# Fitting a helical minibinder to an EfeO-type cupredoxin-like domain

A site built mostly from loops poses a mixed chemical problem: a binder must cover nonpolar side chains while accommodating nearby charges and exposed backbone. Here that site belonged to the EfeO-type cupredoxin-like domain-containing protein from Nonomuraea. All structures and outcomes below were computed predictions, and binding was never measured.

Target sequence: MSHALHARRTARPAMGLATAAVTLAAFGGAVGAAPPAQATRTEAATITVTATEFHLALPSHHVKPGAYTFRLRNAGHAPHGLSVKGPKVSATSAVIMPGRSTTLPVRLRKGTYHLWCPVDRHRQHGMATTIKVG

Starting 64-residue binder: SREEMKESYKSVYRKMKRQLKELEAEGDPGKAAKIKAARENLKEAKAWLKREVKEYKKAKKAAQ

A model of the two together, with the target as the first chain:
């Protein structure tokens, strides 16, 4: 079963590529195609949410306000999804099978956001958590 | 119950299939990769559901 994810992993340097960032000027006053002031450093930071039966693991339960992308990674053996509700947000991701990921872009404002899996009765089995913003 | 859980997962599968059909019907060329990923996800969901139904039937028979 494993999905073909193994073969799909191509250079996604998003992170270290910050090479992309290497100096890349992208953030040091670069020129060329570079933006002028690095004004938008982190337009949408990623929060990876890892799903198992029946738990949603977050890297942190406290973040600052801003634009984020939740990346739901299904590390379990059943289908899972992610719902998020809180100030000015009520959104639900696609349901994904084991070994897959999906994203859910949001803008988080000061307050508390509730996260849960909307599949079947997974929320009642404890597949829920919160994140505080501010 | 296991019968309720089986029906719930069949319902989730049907929703995923409907969402894929809606995405395909939009005809947006910028979403080709999303459509391909959704097709692969649905194929895996169908295989998973078949295994869960098979295991349910096996367990039910063993309990009789």
């Amino acid at each position: 079963m494993s999905h073909a994810l193994h073969a799909r992993r191509t250079a996604r340097p998003a992170m270290g590529l910050a090479t992309a960032a290497v100096t890349l000027a992208a953030f040091g006053g670069a020129v060329g195609a570079a933006p002028p002031a690095q004004a938008t450093r982190t337009e949408a930071a990623t929060i990876t949410v890892t799903a198992t039966e029946f738990h949603l693991a977050l890297p942190s339960h406290h973040v600052k306000p801003g634009a984020y992308t939740f990346r739901l990674r299904n590390a379990g053996h059943a289908p899972h999804g992610l719902s998020v509700k809180g100030p000015k947000v009520s959104a639900t991701s696609a349901v994904i099978m084991p070994g897959r990921s999906t994203t859910l872009p949001v803008r988080l404002r000061k307050g508390t956001y509730h996260l849960w899996c909307p599949v079947d009765r997974h929320r009642q089995h404890g597949m829920a958590t919160t994140i505080k913003v501010g | 119950s296991r019968e309720e859980m089986k029906e719930s997962y069949k319902s989730v599968y049907r929703k995923m299939k409907r969402q894929l059909k809606e995405l395909e019907a939009e005809g947006d060329p910028g979403k080709a990769a999303k459509i391909k990923a959704a097709r692969e996800n649905l194929k895996e969901a169908k295989a998973w559901l078949k295994r869960e139904v098979k295991e349910y039937k096996k367990a039910k028979k063993a309990a009789q």

Each trial made substitutions in the current lead, the best binder so far, and was compared with it.

## 1. p.Tyr9Trp and p.Asn41Glu

Binder Tyr9, on helix 1, had no stable contact. Asn41, on helix 2, hydrogen-bonded to the target backbone at Val95 and Met97 and touched target Arg100. The pair was predicted to be strongly detrimental to binding. The variant could not be placed reliably, leaving the cause unresolved.

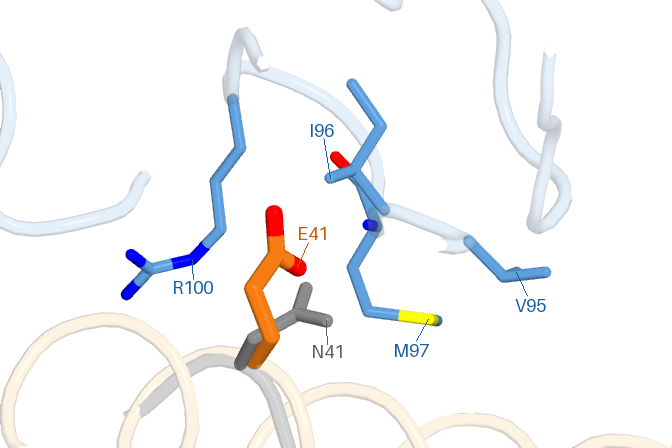
p.Asn41Glu overlaid on the earlier pose, with the old side chain gray, the new one orange and target Val95, Ile96, Met97 and Arg100 blue. Dashes in these pictures mark polar contacts in a single prediction; some don't hold up in repeat predictions, and the text doesn't count them.

## 2. p.Lys6Leu and p.Glu40Asp

Binder Lys6 had no lasting contact, while Glu40 formed a salt bridge with target Arg100. Predicted binding was greatly improved, and this variant became the current lead. Leu6 found no partner, and Asp40 only grazed that arginine. Binder Glu4 and Tyr9 gained contacts with target Arg121 and Ala78, respectively, and Ser8 moved its hydrogen bond to the backbone of target Asp120. Helix 1 may have settled better, though neither substitution was isolated.

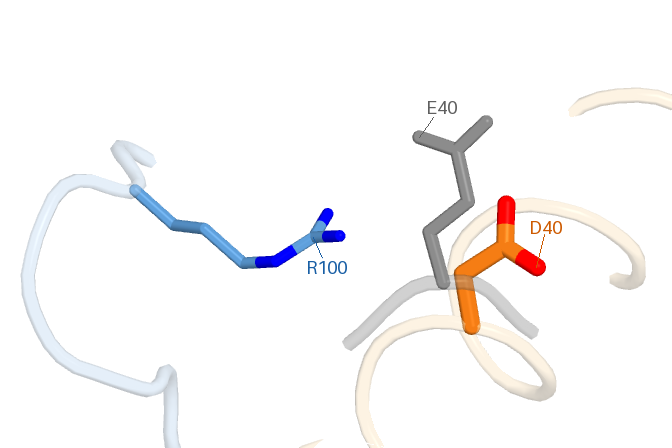
p.Glu40Asp beside target Arg100.

## 3. p.Asn41Leu and p.Trp48Tyr

Binder Asn41 bonded to the target backbone. Trp48, further along helix 2, covered target His77, Ala78, Pro79 and Met97 and hydrogen-bonded to the His77 backbone. The modelled interaction was greatly weakened, with no dependable placement. Possibly it mattered that leucine's side chain cannot hydrogen-bond and tyrosine offers less ring surface.

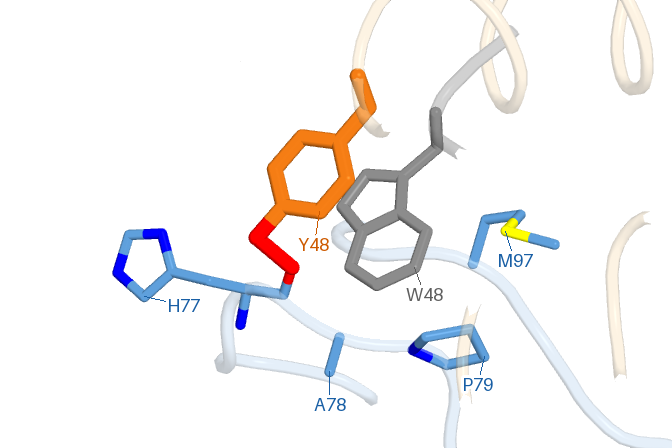
p.Trp48Tyr with target His77, Ala78, Pro79 and Met97.

## 4. p.Asn41Ser, p.Glu44Asp and p.Ala45Arg

Beside the backbone bonds of binder Asn41, Glu44 paired with target Arg100, and both Glu44 and Ala45 touched target Met97. For predicted binding, the combination was highly detrimental. No trustworthy arrangement emerged; shortening two polar side chains while crowding the methionine may have spoiled the fit.

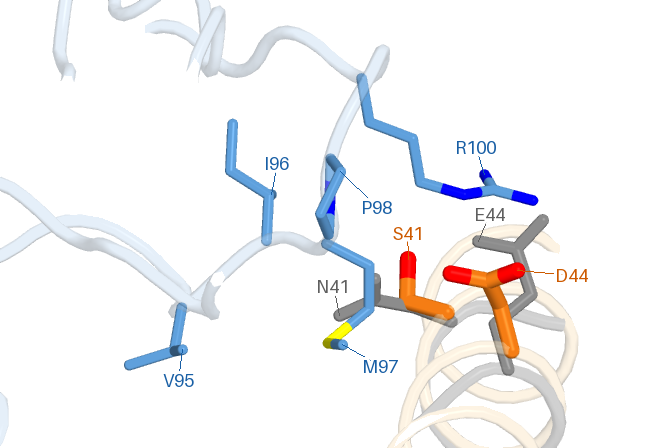
p.Asn41Ser and p.Glu44Asp overlaid on the earlier pose, near target Val95, Met97 and Arg100.

## 5. p.Tyr9Asn, p.Asp40Glu and p.Asn41Ala

Binder Tyr9 now lay against target Ala78, Pro79, Val119 and His122, hydrogen-bonding to the histidine. Asp40 skimmed target Arg100, and Asn41 kept its backbone bonds. Computed binding was severely impaired, and the binder's position was uncertain. Losing the tyrosine ring was one plausible contributor.

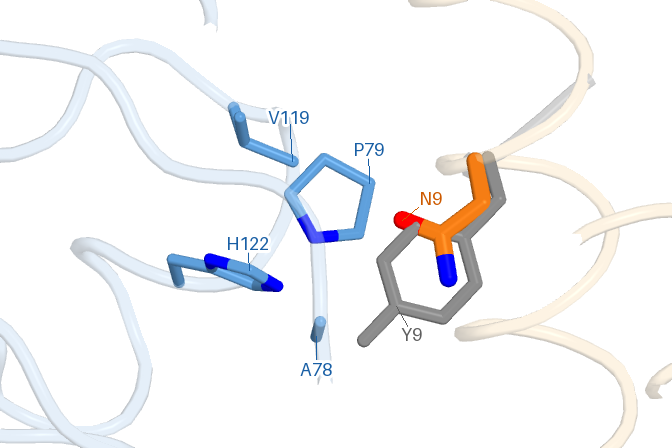
p.Tyr9Asn overlaid on the earlier pose, among target Ala78, Pro79, Val119 and His122.

## 6. p.Asn41Arg

Binder Asn41 hydrogen-bonded to the backbone of target Val95 and Met97. With arginine there, the predicted interaction was strengthened, and the substitution was carried forward. Arg41 gave up those bonds and rested against target Ala94. Binder Ser11 gained a hydrogen bond to target Asp120, Trp48 shifted its packing from target His77 to Pro98, and Glu44 left target Met97. The gains apparently outweighed the losses.

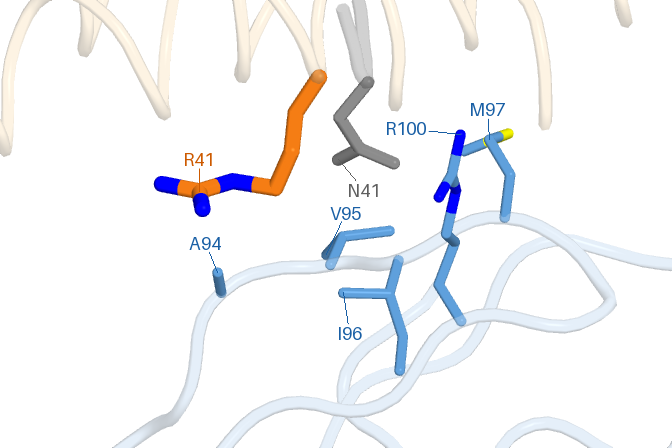
p.Asn41Arg near target Ala94, Val95 and Met97.

## 7. p.Trp48Leu

Binder Trp48 spanned target Ala78, Pro79, Met97 and Pro98 and bonded to the His77 backbone. This single substitution was very detrimental to modelled binding. Leu48 reached only target Met97, and the binder shifted, drawing its Met5 off target Phe54 and Arg121 and its Ser8 off Arg121. The broad indole ring and its hydrogen bond probably anchored the whole arrangement.

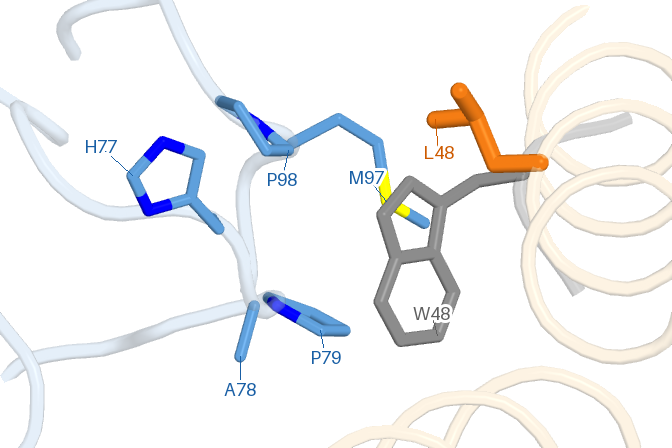
p.Trp48Leu with target His77, Ala78, Pro79, Met97 and Pro98.

## 8. p.Ser11Lys, p.Val12Gln and p.Arg41Asn

Binder Ser11 hydrogen-bonded to target Asp120, Val12 touched target Val119, and Arg41 touched target Ala94. Predicted binding was improved, and all three substitutions entered the current lead. Lys11 formed a salt bridge with target Asp120, to which binder Ser8 also gained a hydrogen bond. Gln12 spanned target Val95 and Val119, and the restored Asn41 bonded to the Val95 backbone. Charge pairing and longer reach may both have helped.

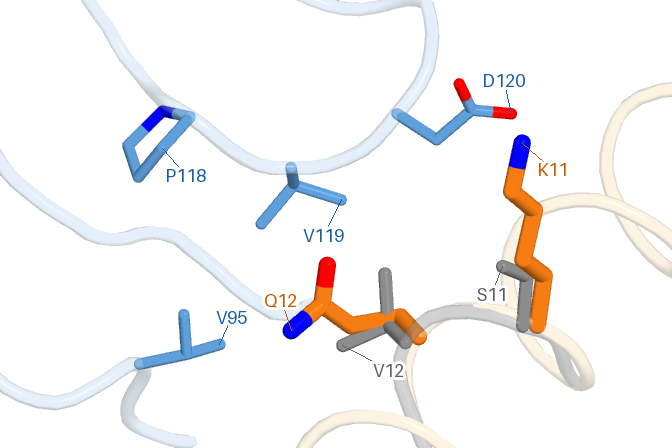
p.Val12Gln and p.Ser11Lys facing target Val95, Val119 and Asp120.

## 9. p.Met16Phe and p.Ala45Gln

Binder Met16 leaned on target Val95, and Ala45 on target Met97. In this variant, the computed interaction was much weakened. Both replacements kept their partners, but the binder moved, losing the Lys11 salt bridge and the contacts of Tyr9 with target Ala78 and Gln12 with target Val95. Added bulk likely displaced the helices.

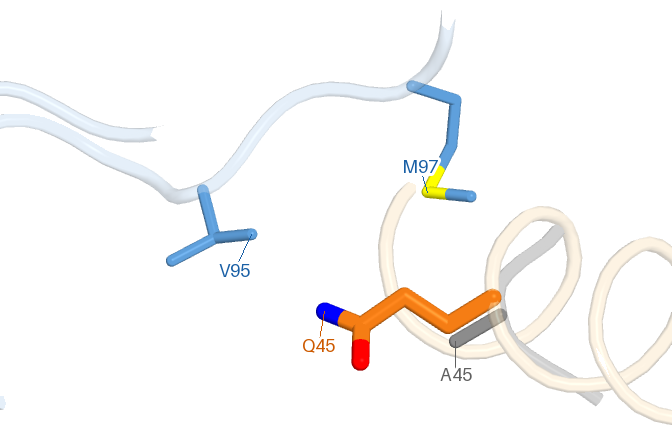
p.Ala45Gln near target Val95 and Met97, with the old binder overlaid on the new pose.

## 10. p.Met5Leu, p.Met16Ile and p.Asn41Glu

Binder Met5 touched target Phe54 and Arg121, while Met16 and Asn41 engaged target Val95. Binding was predicted to be heavily impaired, and no reliable complex formed in the model. Branched side chains may have fitted less well than flexible methionine, and glutamate lacks asparagine's hydrogen-bond donor.

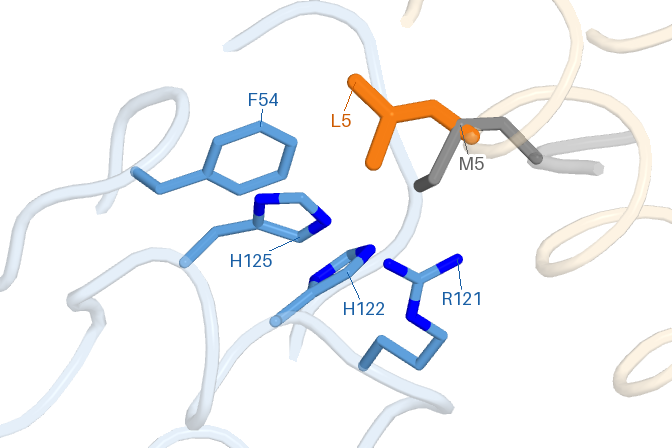
p.Met5Leu among target Phe54, Arg121, His122 and His125.

## 11. p.Gln12Glu and p.Arg39Glu

Binder Gln12 lay across target Val95 and Val119; Arg39 had no persistent contact. For predicted binding, the pair was neutral, and the current lead stayed. Glu12 touched both valines and Glu39 remained unengaged, suggesting that shape mattered more than charge at position 12.

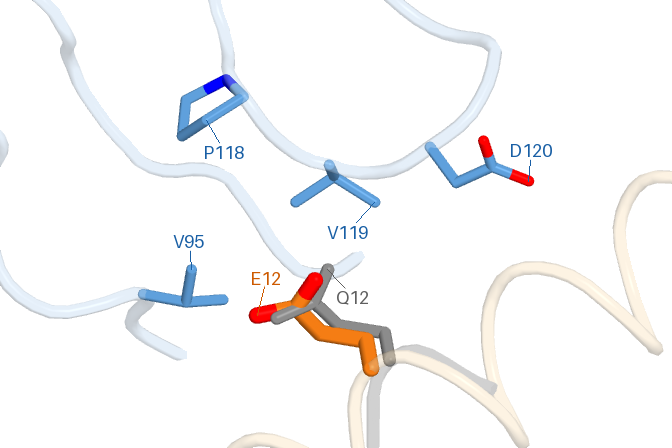
p.Gln12Glu beside target Val95, Pro118, Val119 and Asp120.

## 12. p.Tyr9Arg and p.Gln12Ser

Binder Tyr9 sat among target Ala78, Pro79, Val119 and His122, with Gln12 over the two target valines. Modelled binding was greatly impaired, and placement became unreliable. Exchanging a ring for a charged chain while shortening its neighbour probably covered this largely nonpolar patch poorly.

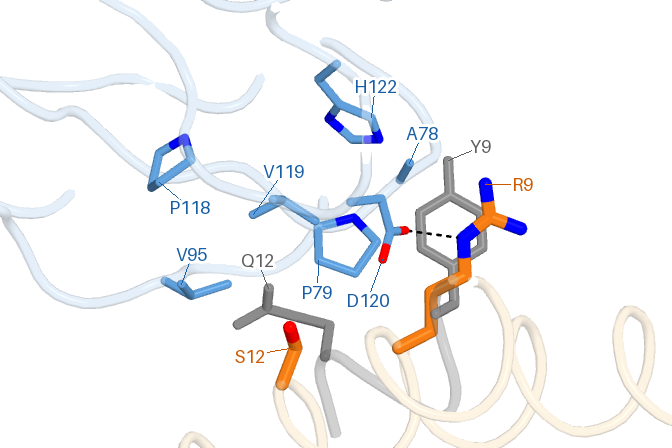
p.Tyr9Arg and p.Gln12Ser overlaid on the earlier pose, near target Pro79, Val95, Val119 and His122.

## 13. p.Ala37Phe and p.Glu44Ala

Binder Ala37 lacked a regular partner, while Glu44 formed a salt bridge with target Arg100. The predicted interaction was preserved, and the current lead was retained. Phe37 touched target Ile96 and Arg100, with a backbone hydrogen bond to the latter, and Ala44 met target Met97. Among other adjustments, binder Glu4 paired with target Arg121. These gains may have offset the missing Glu44 bridge.

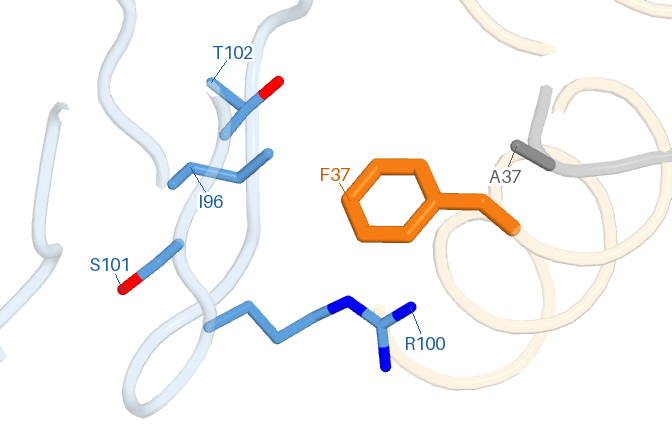
p.Ala37Phe with target Ile96, Arg100, Ser101 and Thr102.

## 14. p.Tyr9Gln and p.Ala45Ile

Binder Tyr9 occupied the patch beside target His122, and Ala45 touched target Met97. The pair was markedly detrimental to computed binding. Gln9 retained only target Pro79, bonding to its backbone, while Ile45 reached target Pro79, Val95 and Met97. Binder Met5 lost target Arg121, and Trp48 lost target Pro98. The missing ring, crowding at position 45, or both could have been responsible.

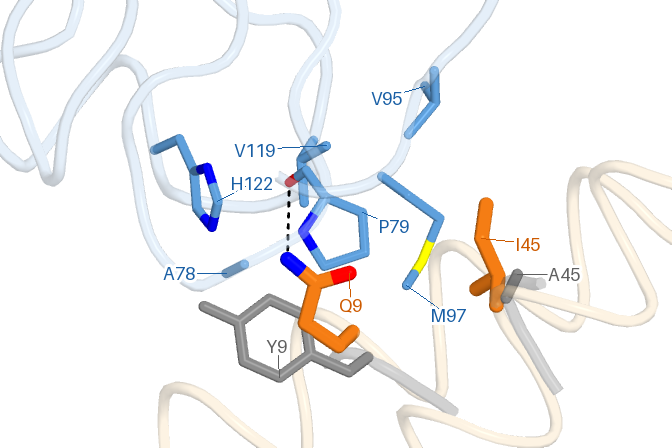
p.Tyr9Gln and p.Ala45Ile among target Pro79, Val95, Met97 and His122.

## 15. p.Glu4Val and p.Gln12Val

Binder Glu4 only brushed target Arg121, while Gln12 contacted target Val95 and Val119. Predicted binding was impaired. Val4 settled against the arginine, but Val12 scarcely reached target Val95, Val119 and Asp120. Lost length at position 12 was a plausible cause, though not isolated.

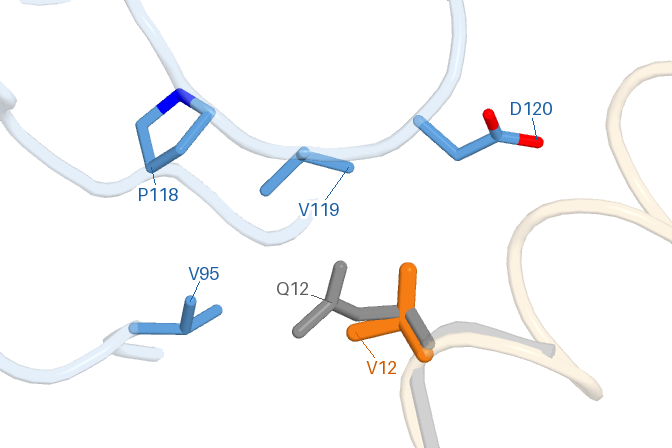
p.Gln12Val facing target Val95, Pro118, Val119 and Asp120.

## 16. p.Ser8Gln and p.Tyr9Phe

Binder Ser8 hydrogen-bonded to target Asp120 and Arg121, and Tyr9 to target His122. In this variant, the modelled interaction was sharply weakened, without a dependable arrangement. Glutamine may have been too large for the serine's place, and phenylalanine lacks tyrosine's hydroxyl.

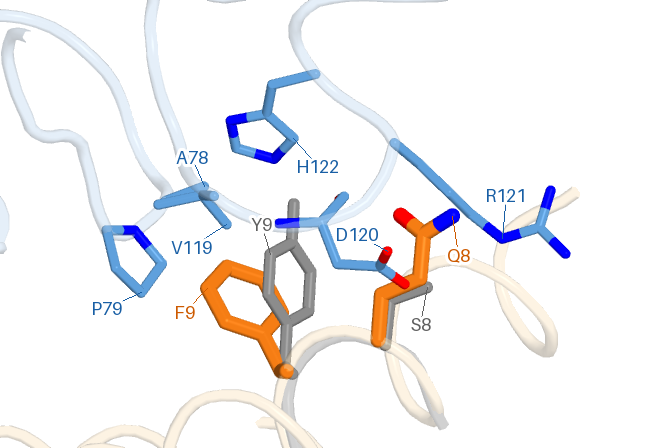
p.Tyr9Phe and p.Ser8Gln overlaid on the earlier pose, near target Pro79, Asp120, Arg121 and His122.

## What the predictions favored

The best design came from trial 8 and ranked far above the start. It carried p.Lys6Leu, p.Ser11Lys, p.Val12Gln and p.Glu40Asp, with position 41 back at asparagine.

Final sequence: SREEMLESYKKQYRKMKRQLKELEAEGDPGKAAKIKAARDNLKEAKAWLKREVKEYKKAKKAAQ

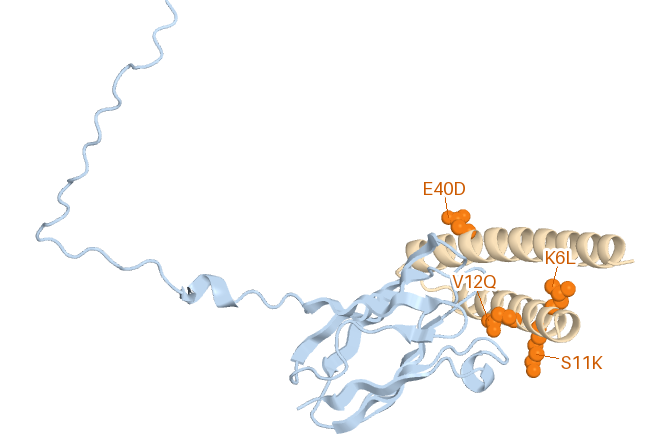
The final complex, with the target pale blue, the binder pale orange and side chains differing from the start as orange spheres.

The predictions favored an aromatic anchor on each binder helix. Trp48, covering target Ala78, Pro79, Met97 and Pro98, had the most direct support. Tyr9 combined packing with a hydrogen bond to target His122, and every variant replacing it fared far worse, although each carried other substitutions.

On helix 1, the favored binder placed flexible methionines at 5 and 16 against target Phe54 and Val95, offered a small polar Ser8 and a positive Lys11 to target Asp120, and reached both target valines from position 12, where glutamine or glutamate served. On helix 2, position 41 accepted asparagine or arginine, and a small Ala45 suited target Met97. The Glu44 salt bridge was dispensable when Phe37 accompanied its loss.

The predictions argued against shrinking Trp48 and, less directly, against replacing Tyr9, shortening position 12, enlarging positions 8 or 45, or placing glutamate at 41.